The target is a tautomerase family protein from Desulfovibrionaceae, with the sequence: MPQVRINMIKGRSRAEKLAVSGVVRQAMASALGVPESGTNHRFVEFQREDWILPEGASERFVLIEATLFAGRSSQAKGDFYAAVTAGLTALGVPESDVLIVLIEGPRENWGLRGGQRADLIDMGYRVGV

The starting design is an 85-residue minibinder, with the sequence: HDRLEREREFEEEFERALRRLLRQQRRNARRVAREIAEAEESGGEDGVSPGEAARAFTAVAVSQAVDLAAFLRRWRRERRRRRRD

Predicted complex (target, then binder):
Amino acid sequence: MPQVRINMIKGRSRAEKLAVSGVVRQAMASALGVPESGTNHRFVEFQREDWILPEGASERFVLIEATLFAGRSSQAKGDFYAAVTAGLTALGVPESDVLIVLIEGPRENWGLRGGQRADLIDMGYRVGV
Amino acid sequence: HDRLEREREFEEEFERALRRLLRQQRRNARRVAREIAEAEESGGEDGVSPGEAARAFTAVAVSQAVDLAAFLRRWRRERRRRRRD
């Protein structure tokens, strides 16, 4: 079950944030095989002075960090990045302002459903994409 | 005839996978619409404008178009692979 942190500079509207969440949710389902019911998205917004951006980035910079079970192919990840970036570009975020980081780990690194290791329970979906 | 049966089975798999993708896209679009409607109701001066809503729906639609293109490329590749087998 992926956890997603969406990092941005303050100032985007509620609708824009909901759109970003919707874009990520769809791409997770279609490219990475994550059920849309498993959505866990958090927005972390910064004052401009609290984020030293990479050279060439604008105030529209968006960093998407997702933690997920290991096992997806490089192609599935590429499809995910393309779909998310296309949606953000449609919102006026230049492609150069989109950074996506996937942080993978084995299932035993998740403790959930009453403190259980995720490798010991049936999560209702498989990761082989 | 075994070749025809395998081809029929592949087309059925493709159709099922396509229907699943389209259902996922429709559910997601409905969810975004619901979330925006809820934000409009609670938002007062900070509510969602029609222009903002339109941009949000456009962004989701653009992402969905990319998803569909990737889906079709994957299935074309799979069809070519099965022809070699």

The site is largely helical. It combines small and nonpolar target residues, such as Gly22, Val23, Ala83 and Ala86, with polar and charged ones, notably Arg25, Gln26, Glu36 and Asp79. The binder lays two helices across this surface. Every structure and outcome described here is computed, and none has been confirmed by experiment. Each step modifies the best design so far, called the reference, and is judged against it.

The first step makes the substitution Q24D in the binder's first helix, where Gln24 only grazes target Gln26, Ala29, Ser30 and Glu36. In predicted binding, the variant is greatly impaired, and it is set aside. Asp24 keeps only marginal contact with target Gln26 and Glu36. A negative charge near that glutamate may be unfavorable in this design, although such faint contacts hardly explain the size of the loss.

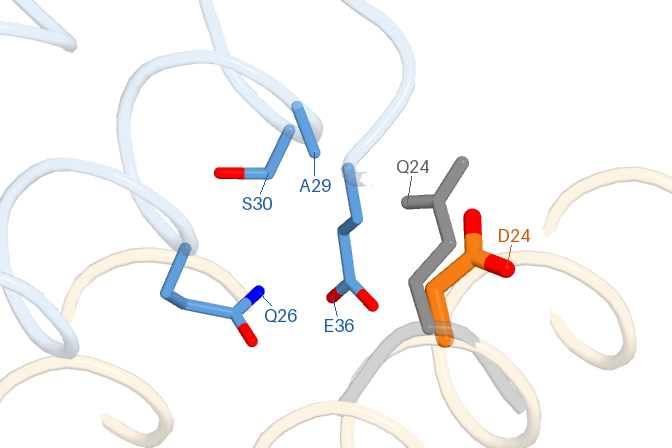
Q24D is shown with the old side chain in gray, the new one in orange, and target Gln26, Ala29, Ser30 and Glu36 in blue. In every panel, a dashed line is a polar contact in that particular model; the text goes by what most predictions agree on, which may be fewer bonds.

In the second helix, D67L replaces an aspartate that hydrogen-bonds to target Gln26 and Ser30. Carrying D67L, the modelled complex appears more stable than the reference, and the variant takes its place. Leu67 gives up the hydrogen bonds and lies against target Gln26, Ala27, Ser30 and Ala83. This alanine-lined patch probably suits a nonpolar side chain better than a carboxylate, which is costly to remove from water.

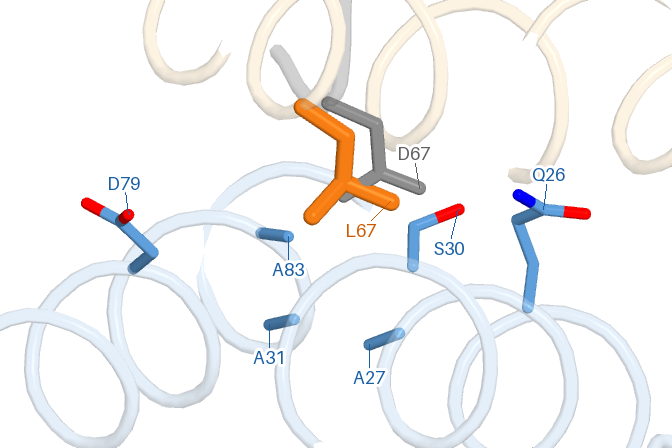
D67L is shown with target Gln26, Ala27, Ser30, Ala31, Asp79 and Ala83.

S63L alters a binder serine that touches target Val23 and hydrogen-bonds to the backbone of target Ala83. With S63L, the binder is predicted to bind worse than the reference, which is retained. Leu63 meets target Val23, Gln26 and Ala83, but the backbone bond disappears, and the first helix loses contacts with target Leu18, Gly22 and Glu36. Leucine may be too bulky here to let both helices settle.

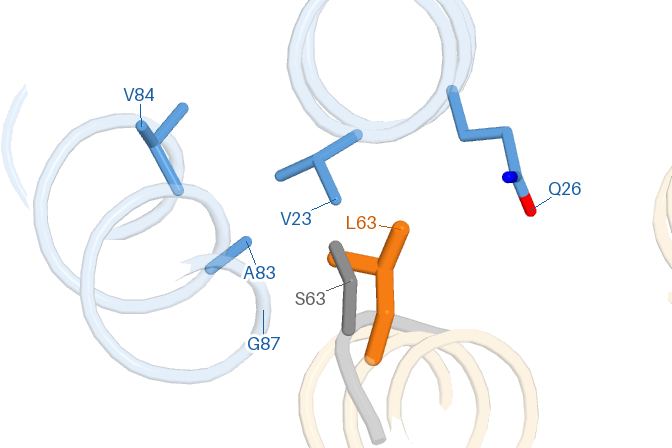
S63L is shown with target Val23, Gln26, Ala83, Val84 and Gly87.

A70L enlarges a binder alanine resting against target Asp79. In terms of computed binding, the variant is essentially unchanged, and it is not adopted. Leu70 touches the same aspartate. Binder Arg74 gains a hydrogen bond to target Gln75 while binder Asn28 loses those to target Gly22 and Arg25, so gains and losses may cancel.

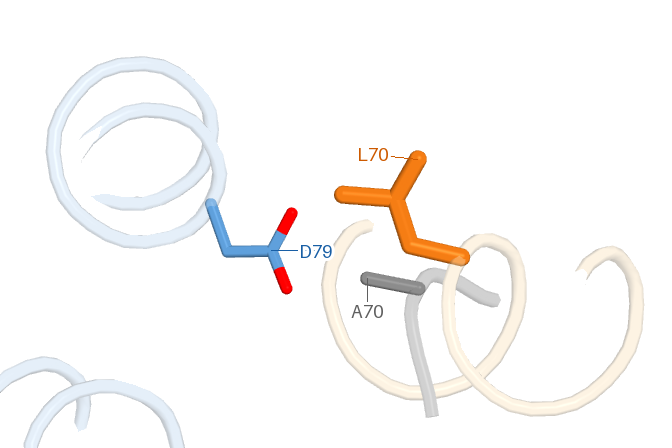
A70L is shown beside target Asp79.

The next step combines Q24N, S63G and L67V. In the reference, binder Gln24 skims the target, Ser63 contacts target Val23 and Ala83, and Leu67 spans target Gln26, Ala27, Ser30 and Ala83. With these substitutions, the predicted complex appears far less stable, and the reference stands. Asn24 has no persistent partner, Gly63 scarcely reaches target Ala83, and Val67 retains only target Ser30. Shortening all three side chains probably leaves the interface underfilled, and glycine may weaken the helix, but the effects cannot be separated.

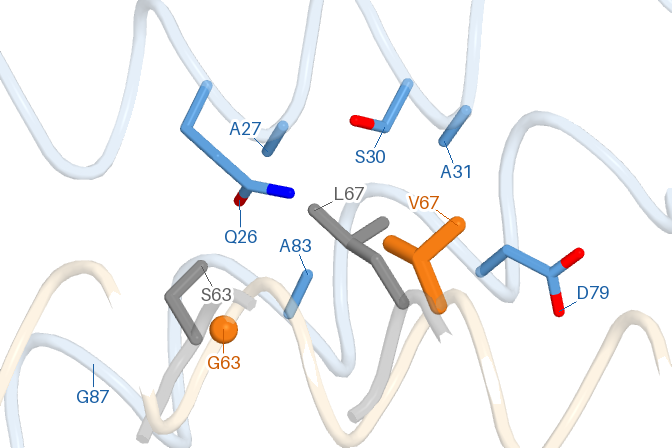
L67V and S63G are shown with target residues including Gln26, Ala27, Ser30 and Ala83.

R31M replaces a binder arginine that hydrogen-bonds to the backbone of target Glu36 and lies against the similarly charged target Arg25. Carrying R31M, the binder is expected to bind better, and it becomes the reference. Met31 rests on both target residues, and binder Val60 and Leu67 gain packing, although binder Asn28 loses hydrogen bonds. Relief of charge repulsion, with a long side chain preserved, is a plausible reason.

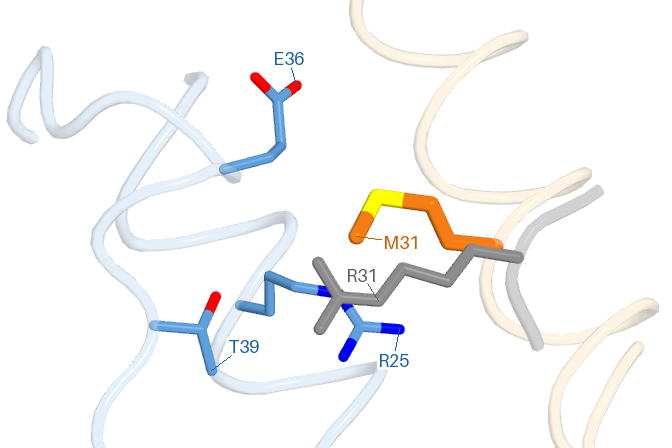
R31M is shown with target Arg25, Glu36 and Thr39.

M31R, I36L and S63A follow together. Beforehand, binder Met31 touches target Arg25 and Glu36, Ile36 touches target Ala15 and Leu18, and Ser63 hydrogen-bonds to target Gln26 and the Ala83 backbone. In predicted binding, this variant is improved, and all three substitutions pass into the reference. Arg31 resumes its earlier contacts, Leu36 keeps the partners of isoleucine, Ala63 sits against target Ala83, and binder Asn28 recovers its hydrogen bonds. Since M31R simply undoes a favorable step, the gain probably comes from I36L, S63A or both, though neither is tested alone.

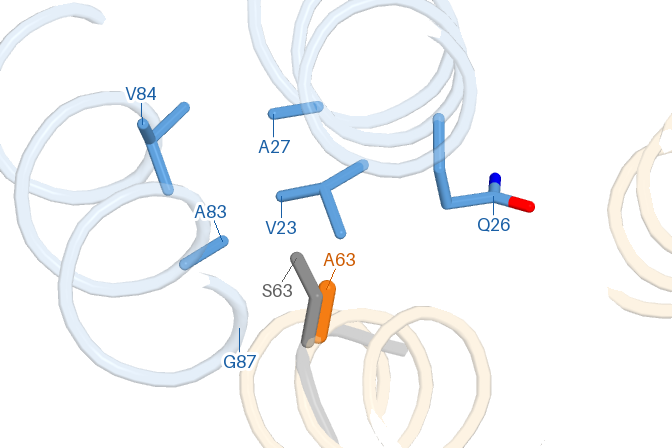
S63A is shown with target Val23, Gln26, Ala27, Ala83, Val84 and Gly87.

S42E changes a serine near the end of the binder's first helix that only brushes target Arg14. Carrying S42E, the modelled complex appears about as stable as the reference, so serine stays. Glu42 forms a salt bridge with that arginine, but an ion pair at the edge of an interface may gain little over contact with water.

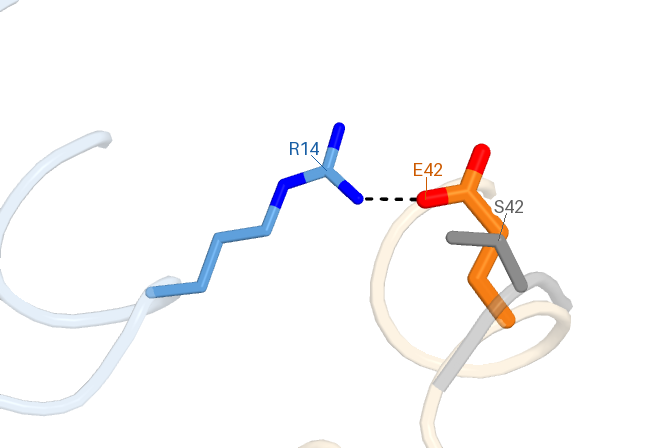
S42E is shown beside target Arg14.

Q24D is now applied to the current reference, in which binder Gln24 hydrogen-bonds to target Gln26 and lies against target Ala29 and Glu36. With Q24D, the binder is predicted to bind much like the reference, and the change is not kept. Asp24 hardly reaches target Gln26, but binder Arg31 gains packing and a salt bridge with target Glu36. That compensation may explain why a substitution so costly in the starting design is tolerated here.

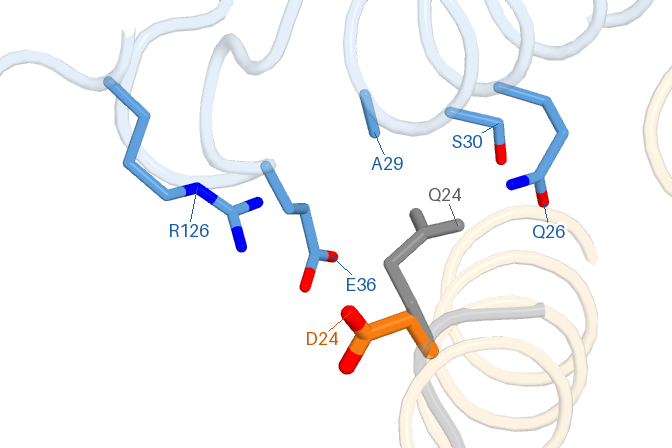
Q24D is shown with target Gln26, Ala29, Ser30, Glu36 and Arg126.

Q64Y replaces a binder glutamine that both touches and hydrogen-bonds to target Gln26. As to computed binding, the variant is about the same, and the reference remains. Tyr64 keeps the packing without the hydrogen bond. Binder Val60 gains contact with target Val23 and Gln26, while binder Arg27 loses its salt bridge to target Glu36, suggesting a rearrangement with no net benefit.

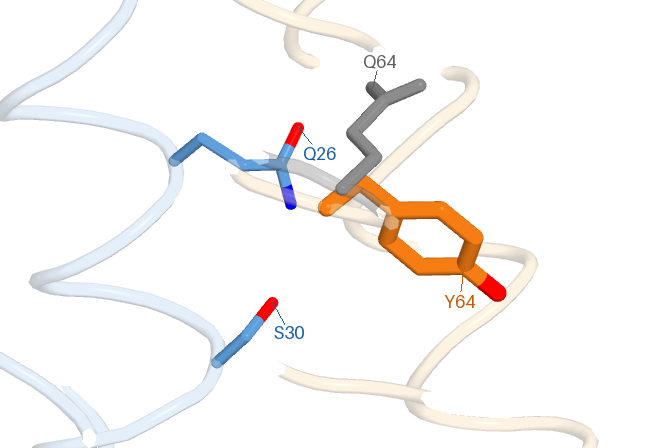
Q64Y is shown with target Gln26 and Ser30.

Another step joins Q25E, S42P and E52Y. Binder Gln25 rests on target Gln26, Ser42 grazes target Arg14, and Glu52 hydrogen-bonds to target Ser13 while touching target Ala15 near Glu16. With all three, the predicted complex appears far less stable than the reference, and none is kept. Glu25 retains its partner, Pro42 has no lasting contact, and Tyr52 lies only against target Glu16. The lost hydrogen bond, a proline in a helix and the new charge could each contribute.

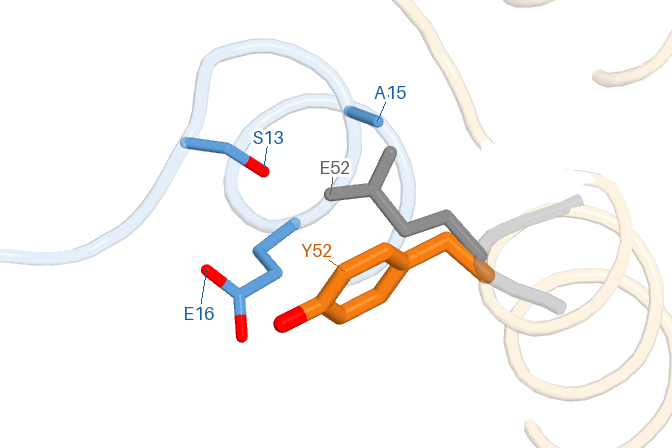
E52Y is shown with target Ser13, Ala15 and Glu16.

A63S, L67D and R77E all fall in the binder's second helix. Ala63 touches target Ala83, Leu67 covers the patch around target Ala27 and Ala31, and Arg77 just reaches target Gln75. Carrying these substitutions, the binder is expected to bind worse than the reference, which is retained. Ser63 and Asp67 recover their original hydrogen bonds, and Glu77 adds one to target Gln75. These bonds apparently fail to repay the lost nonpolar packing, a reading consistent with the isolated D67L result, although the other changes may share responsibility.

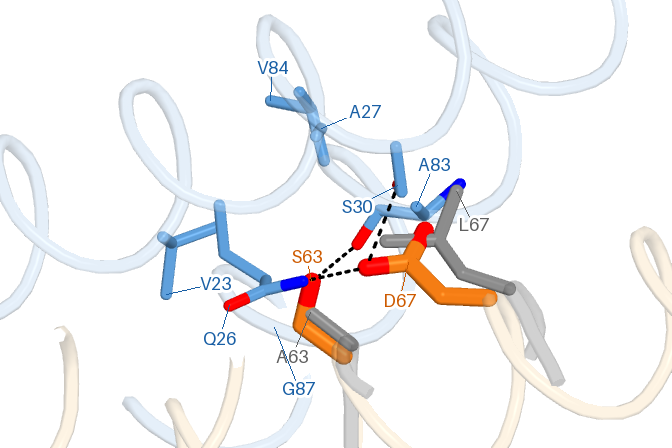
L67D and A63S are shown with target residues including Val23, Gln26, Ala27, Ser30 and Ala83.

L36A shortens the binder leucine that lies against target Ala15 and Leu18. In predicted binding, the variant is severely impaired, and leucine is retained. Ala36 makes no sustained contact with the target. Because isoleucine and leucine both reach this patch, the position seems to require a large aliphatic side chain to anchor the first helix.

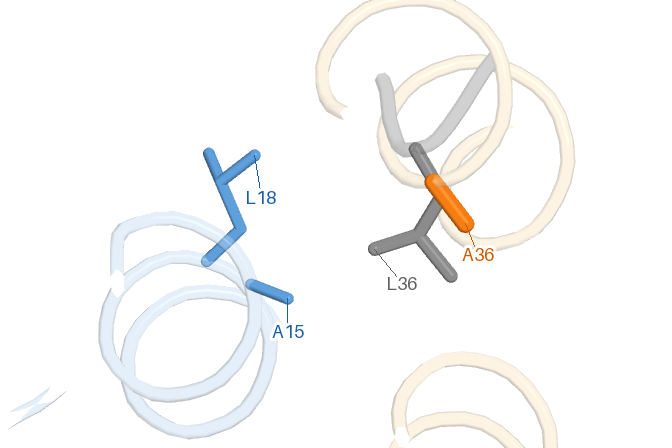
L36A is shown with target Ala15 and Leu18.

V60A trims a binder valine that sits over target Gly22. Carrying V60A, the modelled complex appears much less stable than the reference, so valine stays. Ala60 makes a backbone hydrogen bond with target Gln26 but no longer covers the glycine, and the first helix loses packing against target Leu18, Arg25 and Gln26. Valine probably fills the hollow left by glycine's lack of a side chain and helps seat the neighboring helix.

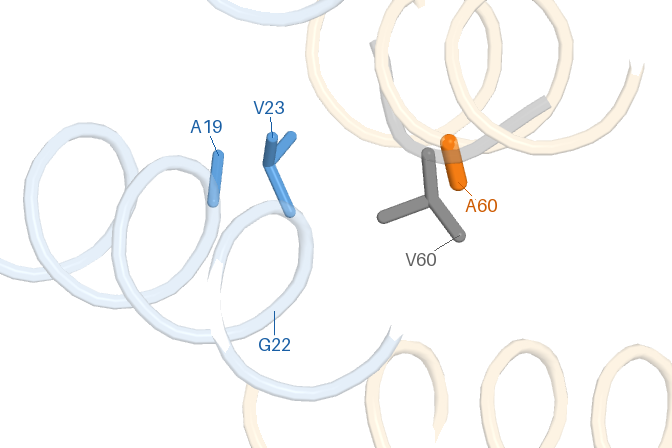
V60A is shown with target Ala19, Gly22 and Val23.

R31E, R73M and R74W replace three binder arginines. Arg31 contacts target Arg25 and the Glu36 backbone, Arg73 skims target Asp79, and Arg74 forms a salt bridge with that aspartate. With this set, the binder is predicted to bind far worse, and the reference stands. Glu31 pairs with target Arg25 but also lies near the negative target Glu36. Met73 and Trp74 find no stable partner, and binder Asn28 loses its hydrogen bonds to target Gly22 and Arg25. Disrupted polar contacts on both helices probably outweigh the new ion pair, though no single cause is isolated.

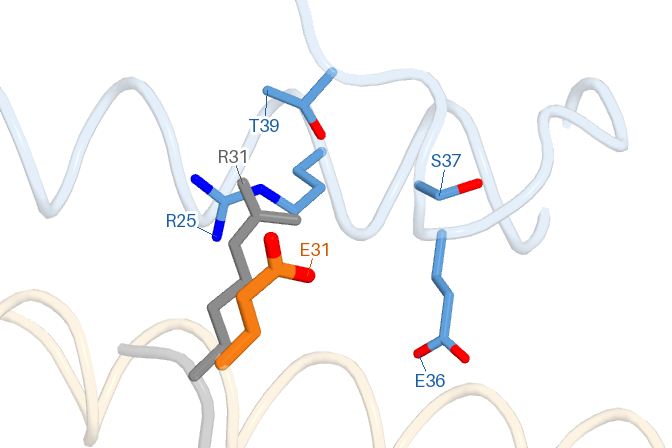
R31E is shown with target Arg25, Glu36, Ser37 and Thr39.

R20K exchanges a binder arginine that has no persistent contact with the target. In computed binding, the variant is effectively unchanged, and it is not adopted. Lys20 likewise finds no partner, so this charge-preserving substitution probably lies outside the working interface.

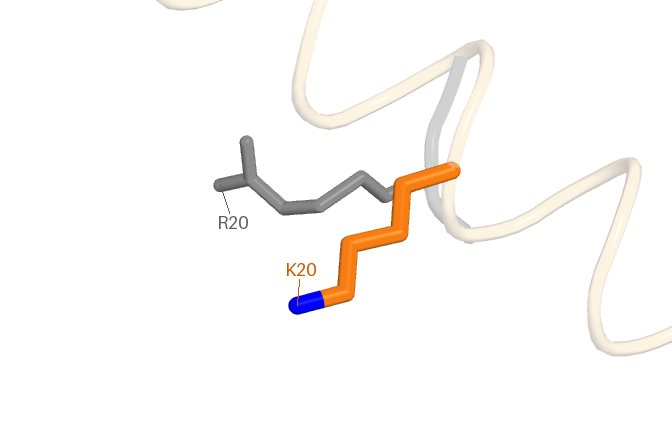
R20K is shown with no target residue close enough to be drawn.

The best design overall differs from the start by I36L, S63A and D67L. It is predicted to bind far better than the starting design, with a confidently modelled interface, and its sequence is: HDRLEREREFEEEFERALRRLLRQQRRNARRVARELAEAEESGGEDGVSPGEAARAFTAVAVAQAVLLAAFLRRWRRERRRRRRD

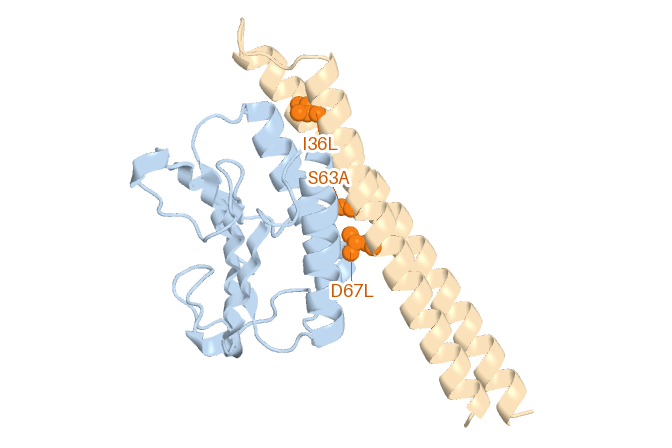
The final complex is shown with the target in pale blue, the binder in pale orange, and the side chains that differ from the start as orange spheres.

For this target, the predictions favor nonpolar side chains sized to the surface beneath them. The clearest cases are a large aliphatic residue at binder position 36 against target Ala15 and Leu18, valine at 60 over target Gly22, and leucine at 67 among target Ala27, Ala31 and Ala83. Position 63 appears to need a small side chain, with alanine present in the best design. Around this core, that design keeps polar links from binder Asn28 to target Gly22, Arg25 and Gln26, from Glu52 to target Ser13, and from Arg74 to target Asp79, although their individual worth is untested. Position 31 accommodates arginine or methionine, with methionine favored in the only direct comparison.

The predictions argue against alanine at binder positions 36 and 60, leucine at 63 and aspartate at 67, and against aspartate at 24 in some backgrounds. Proline at 42, glycine at 63 and glutamate at 31 are suspect, but only as members of unfavorable combinations. Extra bulk at 64 or 70 and an added salt bridge at 42 bring no predicted gain in binding.